Side-chain swaps in a nanobody against a Veillonella methyltransferase domain-containing protein

The target was a methyltransferase domain-containing protein from Veillonella, possibly a single domain of it: HQGHLEKAKPVMEGHITFMDKASMLVAHVVDPQPGERILDCCAAPGGKSMHMASLMNNTGAIMSCDIYDHKFELMNQNAERLGVSIVSTKLQDGRYLPDNWKEQFDRVLVDAPCSGLGILQKKLDMRWRKTQSLLTDLPPLQLEILEKAAEMVKVDGYLVYSTCTINSGENEDVLEKFLVSHKNFIIDPVSFDGLPQAVEGMITTYPPRDQMDGFFMARVKRIS

The starting binder was a nanobody, numbered sequentially rather than by an antibody scheme: QVQLQESGGGLVQAGSSLRLACAATGSFFRIKLSGWYRQAPGKQRGMVAIILSNGIALYADSVKGRFTISRDNAKNTVYLQMNSLKPEDTATYYCHALVLLSPYDPDALPLYWGQGTQVTVSS

Structure prediction before any mutation:
């Protein structure tokens, strides 16, 4: 049992204290290899694309997509600052990826749009109603993106699903629905010493327990 | 800016142990994540183990149970204890670190690589 949330105060209150961001783990779960072709379906502002490029020793190709073209300048600035040359940006809605991308990628990351709700977020009448709408509307969107992304993965390639929420409706439930309808994908378990799994092969981080932001990630492999 | 220096490699017999070390030097605020990759001749570079500053670690399946990653934050050094070595572990081992250079730019986390240290395991 961790201490009170009042004691786990945010960064910059009296002393510089930084929690690790669970998003740093996502690029390692993707495990991209130099020379591979990677799709980052919901990439902006691009931190995970840059991390993956660095793991790939700036060799191969990363296609970084988003529906917000104004964020691509920031991604390009970060690529230049970090010496990254293998990231290409394209305005694409993750639900409507080009047919000629089918089975062209060694690994695909779906860092899905999510509610962003942590344990500490609370509700008032109006905010609570908007939050409930997101909880209802986001899982079908997330599943649609995941299903389209799955088409882009080569046989024997990998698909990683991640979100910035602890909501099981956006996390385990989406992935389980995907797997029921896509028997050509299987969970490729990833486990971290120090983090329990919520479900076999599915990882959730939890701020009071893990000293990390709330996050979900899982990797699946395409077998046919 | 940041330099990673590996040590501890060498030639050993199968079944032996080795301990690799990787010391980070230079100008930085904090190491957020560090670890080891390896590359055998004719193969792609592969992840061996990573560790976060809070102790959370990930291991490749081929080394789980035999290798242990650890860190000494006071020395900015990460270690890889390699037990029960097999000829298949023969590779150049590369240290890497994801580094926070400044607390005021927390999203710019450059990745640095070491030069590599050779581990050769004879049967």
């Amino acid at each position: 049992h961790q201490g009170h949330l009042e004691k786990a105060k945010p960064v910059m209150e009296g002393h510089i204290t930084f929690m690790d961001k669970a998003s740093m783990l996502v690029a390692h779960v993707v495990d991209p290899q130099p020379g591979e072709r990677i799709l980052d379906c919901c990439a902006a502002p691009g931190g995970k694309s840059m991390h993956m490029a660095s793991l790939m020793n700036n060799t191969g190709a990363i296609m970084s997509c988003d529906i917000y073209d104004h964020k691509f300048e920031l991604m390009n600035q970060n690529a230049e600052r970090l010496g990254v040359s293998i990231v290409s940006t394209k305005l694409q809605d993750g639900r409507y990826l080009p047919d000629n991308w089918k089975e062209q990628f060694d690994r695909v990351l779906v860092d899905a749009p999510c509610s962003g709700l942590g344990i500490l977020q609370k509700k008032l009448d109006m905010r609570w109603r908007k939050t409930q709408s997101l909880l209802t509307d986001l899982p079908p969107l997330q599943l649609e993106i995941l299903e389209k992304a799955a088409e882009m993965v080569k046989v024997d390639g990998y698909l990683v699903y991640s979100t910035c929420t602890i909501n099981s409706g956006e996390n385990e439930d989406v992935l389980e629905k995907f797997l029921v309808s896509h028997k050509n994908f299987i969970i490729d378990p990833v486990s971290f010493d120090g983090l329990p799994q919520a479900v076999e092969g599915m990882i959730t981080t939890y701020p009071p327990r893990d000293q990390m932001d709330g996050f979900f990630m899982a990797r699946v492999k395409r077998i046919s | 800016q940041v330099q990673l220096q590996e040590s501890g490699g060498g030639l050993v017999q199968a079944g032996s142990s080795l301990r690799l070390a990787c010391a980070a030097t230079g100008s930085f605020f904090r190491i957020k994540l560090s670890g080891w990759y390896r590359q055998a001749p004719g193969k792609q570079r592969g992840m061996v183990a990573i560790i976060l500053s809070n102790g959370i670690a990930l291991y490749a399946d081929s080394v789980k149970g035999r290798f242990t990653i650890s860190r000494d934050n006071a020395k900015n050094t990460v270690y890889l204890q390699m037990n029960s070595l097999k000829p298949e572990d023969t590779a150049t081992y590369y240290c890497h670190a994801l580094v926070l250079l400044s607390p005021y730019d927390p999203d710019a986390l450059p990745l640095y690589w070491g030069q590599g240290t050779q581990v050769t395991v004879s049967s």

All structures and effects on binding were predicted by computer, and none was measured.

Step 1 was L58T, in the binder's CDR2 loop. After this swap, the binder was predicted to hold the target far more loosely than the starting design, which remained the incumbent, or best design so far. Binder Leu58 had rested against target Phe192, whereas the variant could not be placed reliably. Threonine is shorter and more polar, so it probably covered that aromatic ring poorly.

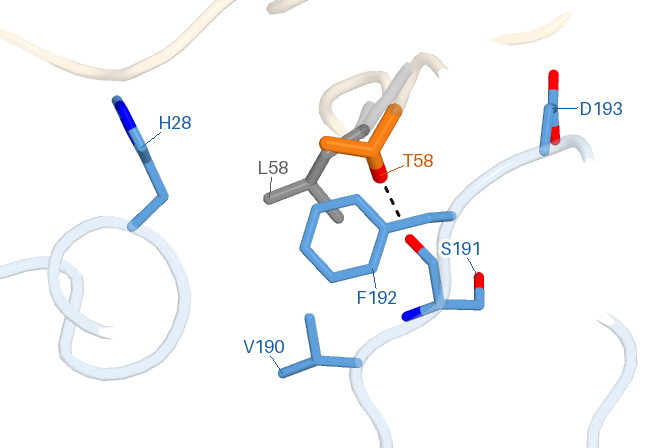
L58T near target Phe192 and Asp193, with the old side chain gray, the new one orange and target residues blue. Dashes in these pictures mark polar contacts in a single prediction; the discussion ignores those that don't recur across predictions.

Step 2 combined L33S, I56W and P103V. Compared with the incumbent, this binder showed a loss of predicted affinity and was dropped. Binder Leu33 had touched target His28, binder Ile56 had lain against target Phe192, Leu195 and Met212, and binder Pro103 had met target Phe18. With these nonpolar contacts all altered and no dependable new structure, no single swap could be blamed.

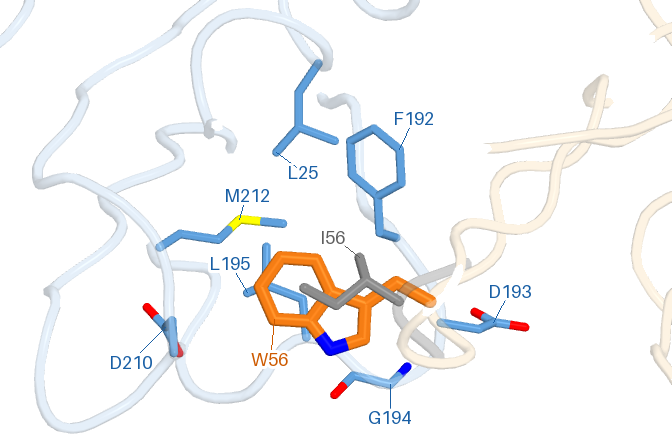
I56W among target Phe192, Leu195 and Met212.

Step 3 made Y104D and L109Y in CDR3. The outcome was a gain in predicted binding, and this design became the incumbent. Binder position 104 had no lasting contact before or after, and binder Tyr109 gave up leucine's faint touch on target Met24. Elsewhere, binder Ile56 gained contact with target Gly194, while binder Lys64 lost its hydrogen bond to target Ser191. These contacts did not explain the gain.

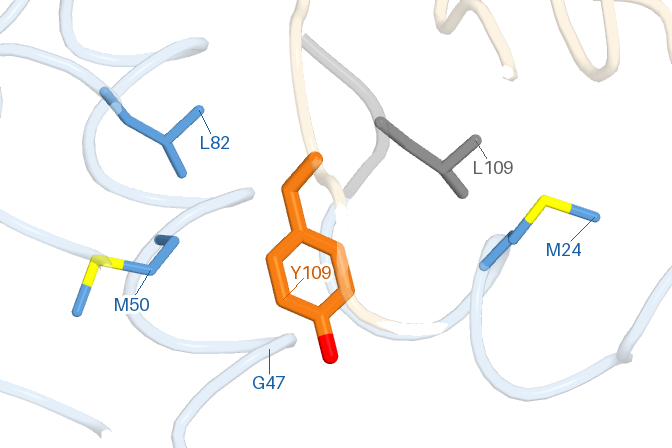
L109Y with target Met24, Met50 and Leu82.

Step 4 paired L33E in CDR1 with L52W in CDR2. According to the model, the pair likely diminished binding, so the incumbent stayed. Binder Glu33 kept leucine's contact with target His28 and added a hydrogen bond to it. Binder Leu52 had touched target Asp20, Leu25 and Met212, and the larger tryptophan traded Asp20 for target Lys21 and Met24. The binder also shifted, making some new contacts but losing the hydrogen bonds from its Ser53 to target Asp20 and from its Asn54 to the backbone of target Asp210. Those losses may have outweighed the gains.

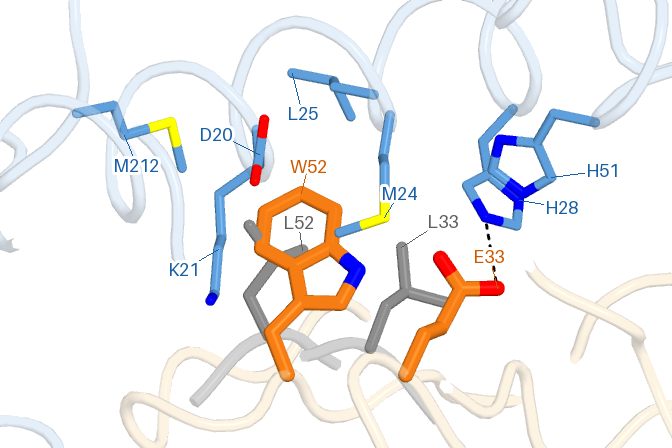
L52W and L33E with target Lys21, Met24, Leu25, His28 and Met212.

Step 5 was L52K alone. With it, the binder was expected to grip the target much more loosely than the incumbent, and it was discarded. No trustworthy complex emerged. Although target Asp20 offered an opposite charge nearby, lysine probably suited the greasy surface of target Leu25 and Met212 much less than leucine had.

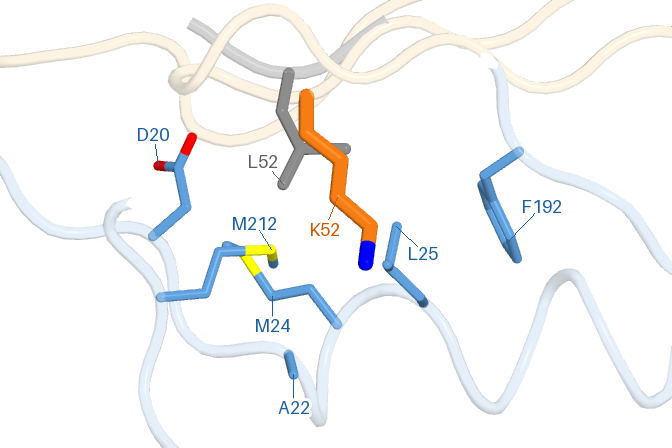
L52K, laid onto the earlier design's pose, near target Asp20, Leu25 and Met212.

Step 6 tried L52R with L111Q. Against the incumbent, this binder showed a large loss of computed affinity and was set aside, with no reliable placement on the target. Arginine again put a positive charge at binder position 52, while glutamine replaced a CDR3 leucine that had leaned on target His51 and Ser54. The result agreed with step 5, though either swap could have contributed.

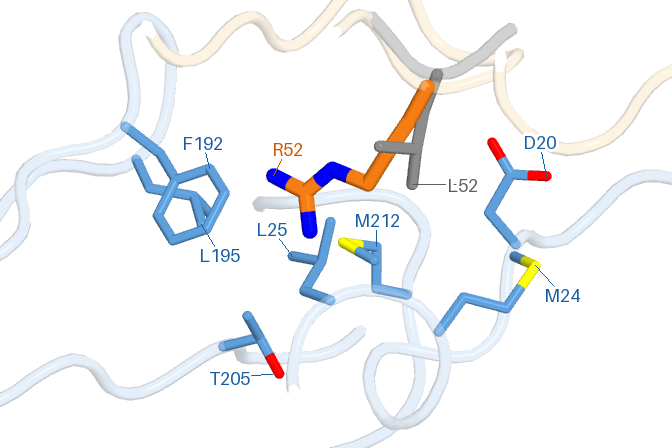
L52R, laid onto the earlier design's pose, near target Asp20, Leu25 and Met212.

Step 7 combined L33E, L52W and N54D. The result was a gain in modelled binding, and all three swaps passed into the new incumbent. Binder Asp54 exchanged asparagine's hydrogen bond to target Asp210 for a salt bridge with target Lys21 and contact with target Ile16. Binder Trp52 lay against target Ile16, Lys21 and Met212, and binder Glu33 touched target Met24 and hydrogen-bonded to target His28. The binder shifted, losing the bond from its Ser53 to target Asp20, while its framework Arg45 gained hydrogen bonds to target Pro32, Gln33 and Leu55.

Only N54D separated this design from that of step 4, so it made the difference in this background. Placing a negative charge beside target Lys21 was a plausible reason.

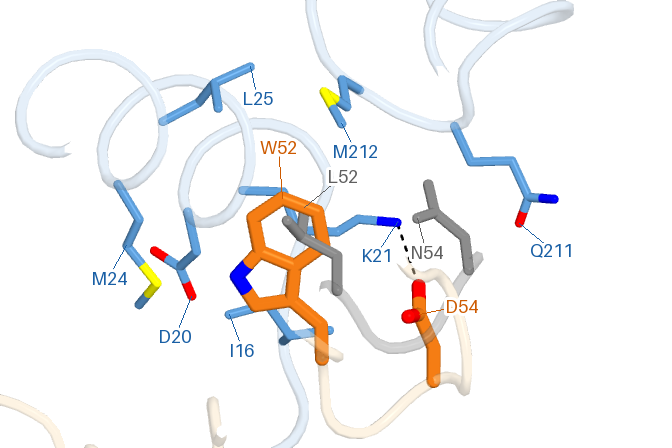
L52W and N54D with target Ile16, Lys21 and Met212.

Step 8 made the reversals W52L and D54N, leaving binder Glu33 in place. The model indicated that they likely diminished binding greatly, and the incumbent stood. Binder Leu52 touched only target Leu25, and binder Asn54 made a backbone hydrogen bond to target Asp20 in place of the salt bridge. The binder moved, and its Tyr37 lost hold of target His28. Neither restored residue engaged target Lys21, which suggested that this lysine was an important anchor.

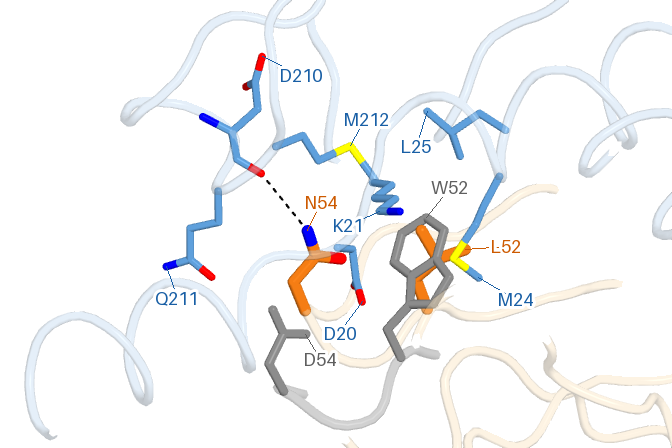
W52L and D54N with target Asp20, Lys21 and Leu25.

Step 9 introduced K32F, W52L and A57K. After these swaps, the predicted hold on the target was far looser than the incumbent's, and none was kept. Binder Phe32 touched target Met24 but lacked lysine's salt bridge to target Asp20. Binder Leu52 again reached only target Leu25, while binder Lys57 formed a backbone hydrogen bond with target Asp193, which alanine had only grazed. As in step 8, the binder shifted and its Tyr37 left target His28, hinting that the shared loss of tryptophan mattered.

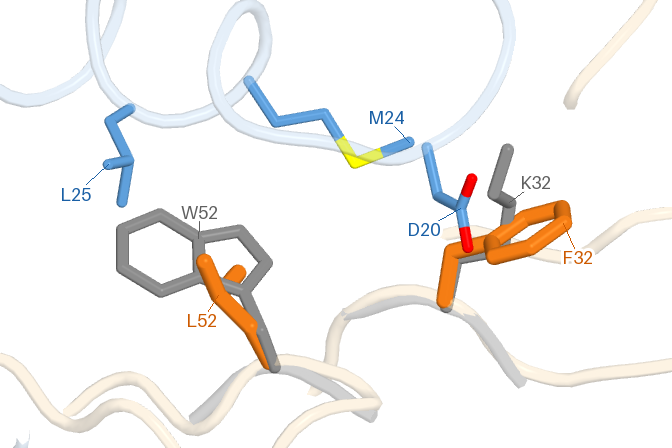
K32F and W52L, with the old binder laid onto the new pose, near target Asp20, Met24 and Leu25.

Step 10 made S53Y, L58Y and Y59A in CDR2. Relative to the incumbent, the variant lost predicted affinity and was not retained. Binder Ser53 had brushed target Ile16, but tyrosine found no stable partner. Binder Tyr58 kept leucine's contacts with target Phe192, Gly194 and Leu195 but traded target Leu25 for Met212, which binder Trp52 stopped touching. Binder Ala59 preserved the backbone hydrogen bond to target Asp193. Crowding around target Met212 was one possible cause, but no swap was isolated.

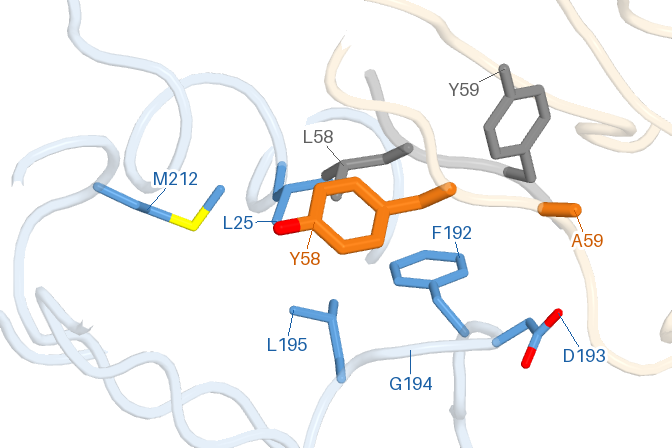
L58Y and Y59A with target Leu25, Phe192, Asp193 and Met212.

Step 11 paired S53Y with P110S. The outcome was a loss of computed binding, leaving the incumbent unchanged. Binder Tyr53 again made no lasting contact. In CDR3, binder Pro110 had sat against target Leu82, which serine scarcely reached, and elsewhere binder Asp61 lost its packing against target Ser191. Removing proline's nonpolar, stiffening ring may have hurt, as may adding the tyrosine.

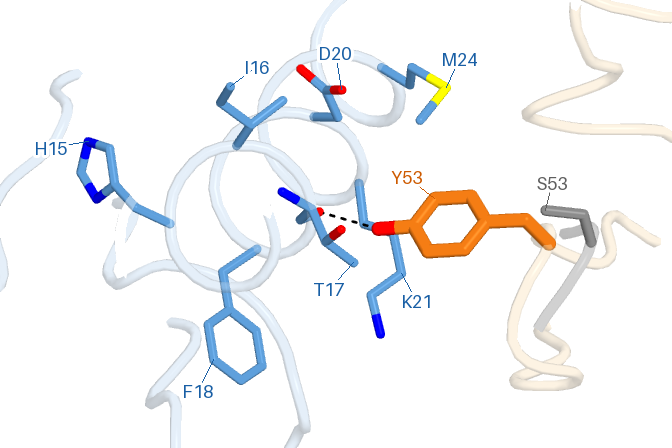
S53Y near target Ile16, Phe18 and Asp20.

Step 12 tried S53A and D107E. By the model's estimate, they likely had no real effect on binding, and the incumbent was kept. Binder Ala53 lost serine's light touch on target Ile16. Binder Glu107 skimmed target Asn78 and Arg81, where aspartate had skimmed only the arginine. Mild changes at such marginal contacts appeared to be tolerated.

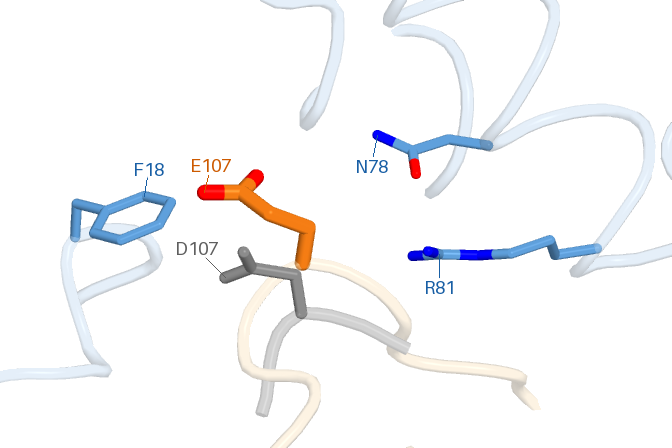
D107E with target Phe18, Asn78 and Arg81.

Step 13 made K32G and E33M in CDR1. Afterwards the binder was predicted to hold on more loosely than the incumbent, so both were dropped. Binder Gly32 lost lysine's contact with target Ile16 and its salt bridge to target Asp20. Binder Met33 still lay against target Met24 and His28, but without glutamate's hydrogen bond. Binder Asp54 also packed less closely against target Lys21. The missing polar bonds offered a likely explanation, though glycine may also have loosened the loop.

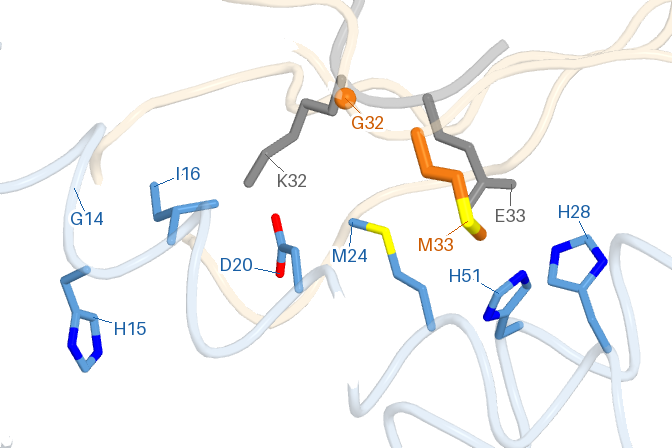
E33M and K32G with target Ile16, Asp20, Met24 and His28.

Step 14 combined E33D, S53Y and Y109F. In comparison with the incumbent, this binder showed lower modelled affinity and was passed over. Binder Asp33 kept the charge but, probably because it was shorter, lost target His28 and only grazed target Met24. Binder Tyr53 remained without a partner, and binder Phe109 added a faint touch on target Phe18 to the one on Leu82. Binder Trp52 and Asp54 also lost packing against target Met212 and Lys21, respectively. The effect of shortening the acid could not be separated from the other swaps.

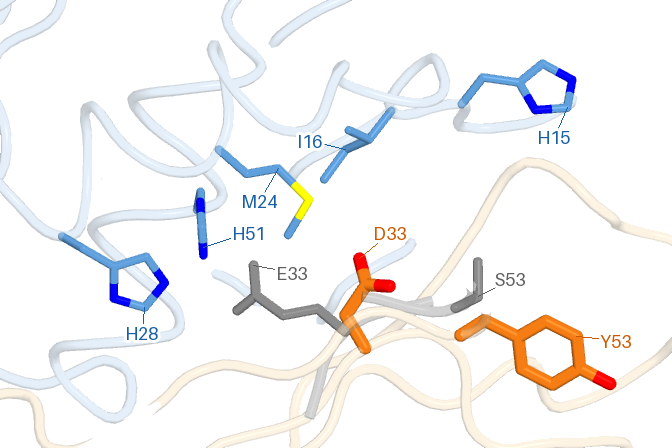
E33D and S53Y with target Ile16, Met24 and His28.

Step 15 was F29S in CDR1. Its outcome was a gain in predicted binding, and the variant became the incumbent. Binder Phe29 had made only glancing contact with target Glu13, and serine made none that lasted. The swap stood alone and so earned the credit, but the contacts did not reveal why it helped.

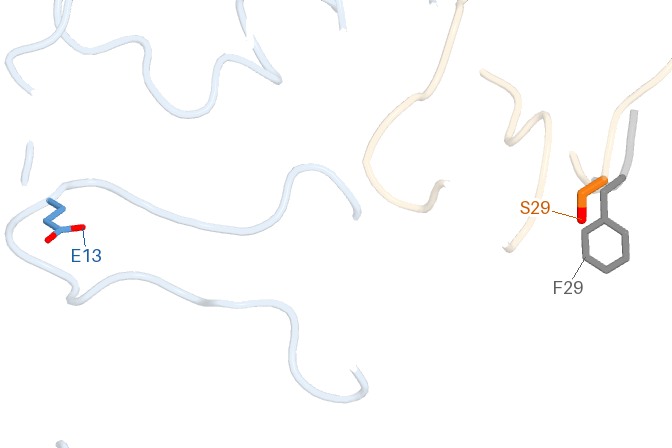
F29S near target Glu13.

The best design overall carried F29S, L33E, L52W, N54D, Y104D and L109Y, and was predicted to bind far better than the start: QVQLQESGGGLVQAGSSLRLACAATGSFSRIKESGWYRQAPGKQRGMVAIIWSDGIALYADSVKGRFTISRDNAKNTVYLQMNSLKPEDTATYYCHALVLLSPDDPDAYPLYWGQGTQVTVSS

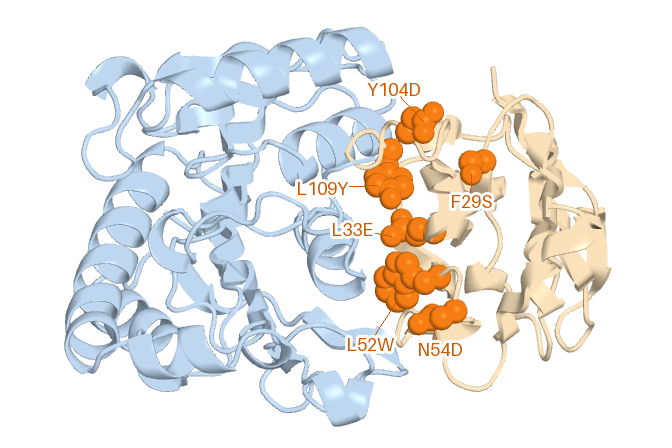
The whole final complex, with the target pale blue, the binder pale orange and side chains that differ from the start as orange spheres.

The predictions favored a binder that engaged target Lys21 with both an acid at position 54 and a large aromatic ring at position 52, the ring also reaching target Met212. Alongside that pair, they favored glutamate at binder position 33, long enough to join binder Tyr37 in hydrogen bonding to target His28. Binder Glu33 and Trp52 together paid off only once Asp54 was present. At binder position 58 they favored leucine, which covered target Leu25, Phe192, Gly194 and Leu195, next to the backbone bond from binder Tyr59 to target Asp193. Further support in the final model came from the hydrogen bonds of binder Arg45, a salt bridge from binder Asp105 to target Arg81, and binder Pro110 and Leu111 against target Leu82 and Leu55, respectively. Away from the main contacts, serine was preferred to phenylalanine at binder position 29.

The predictions disfavored a positive charge at binder position 52 and the small, polar threonine at 58. Less certainly, because these swaps never came alone, they also argued against replacing binder Lys32 or Pro110, shortening binder Glu33 or making it nonpolar, and putting tyrosine at binder position 53.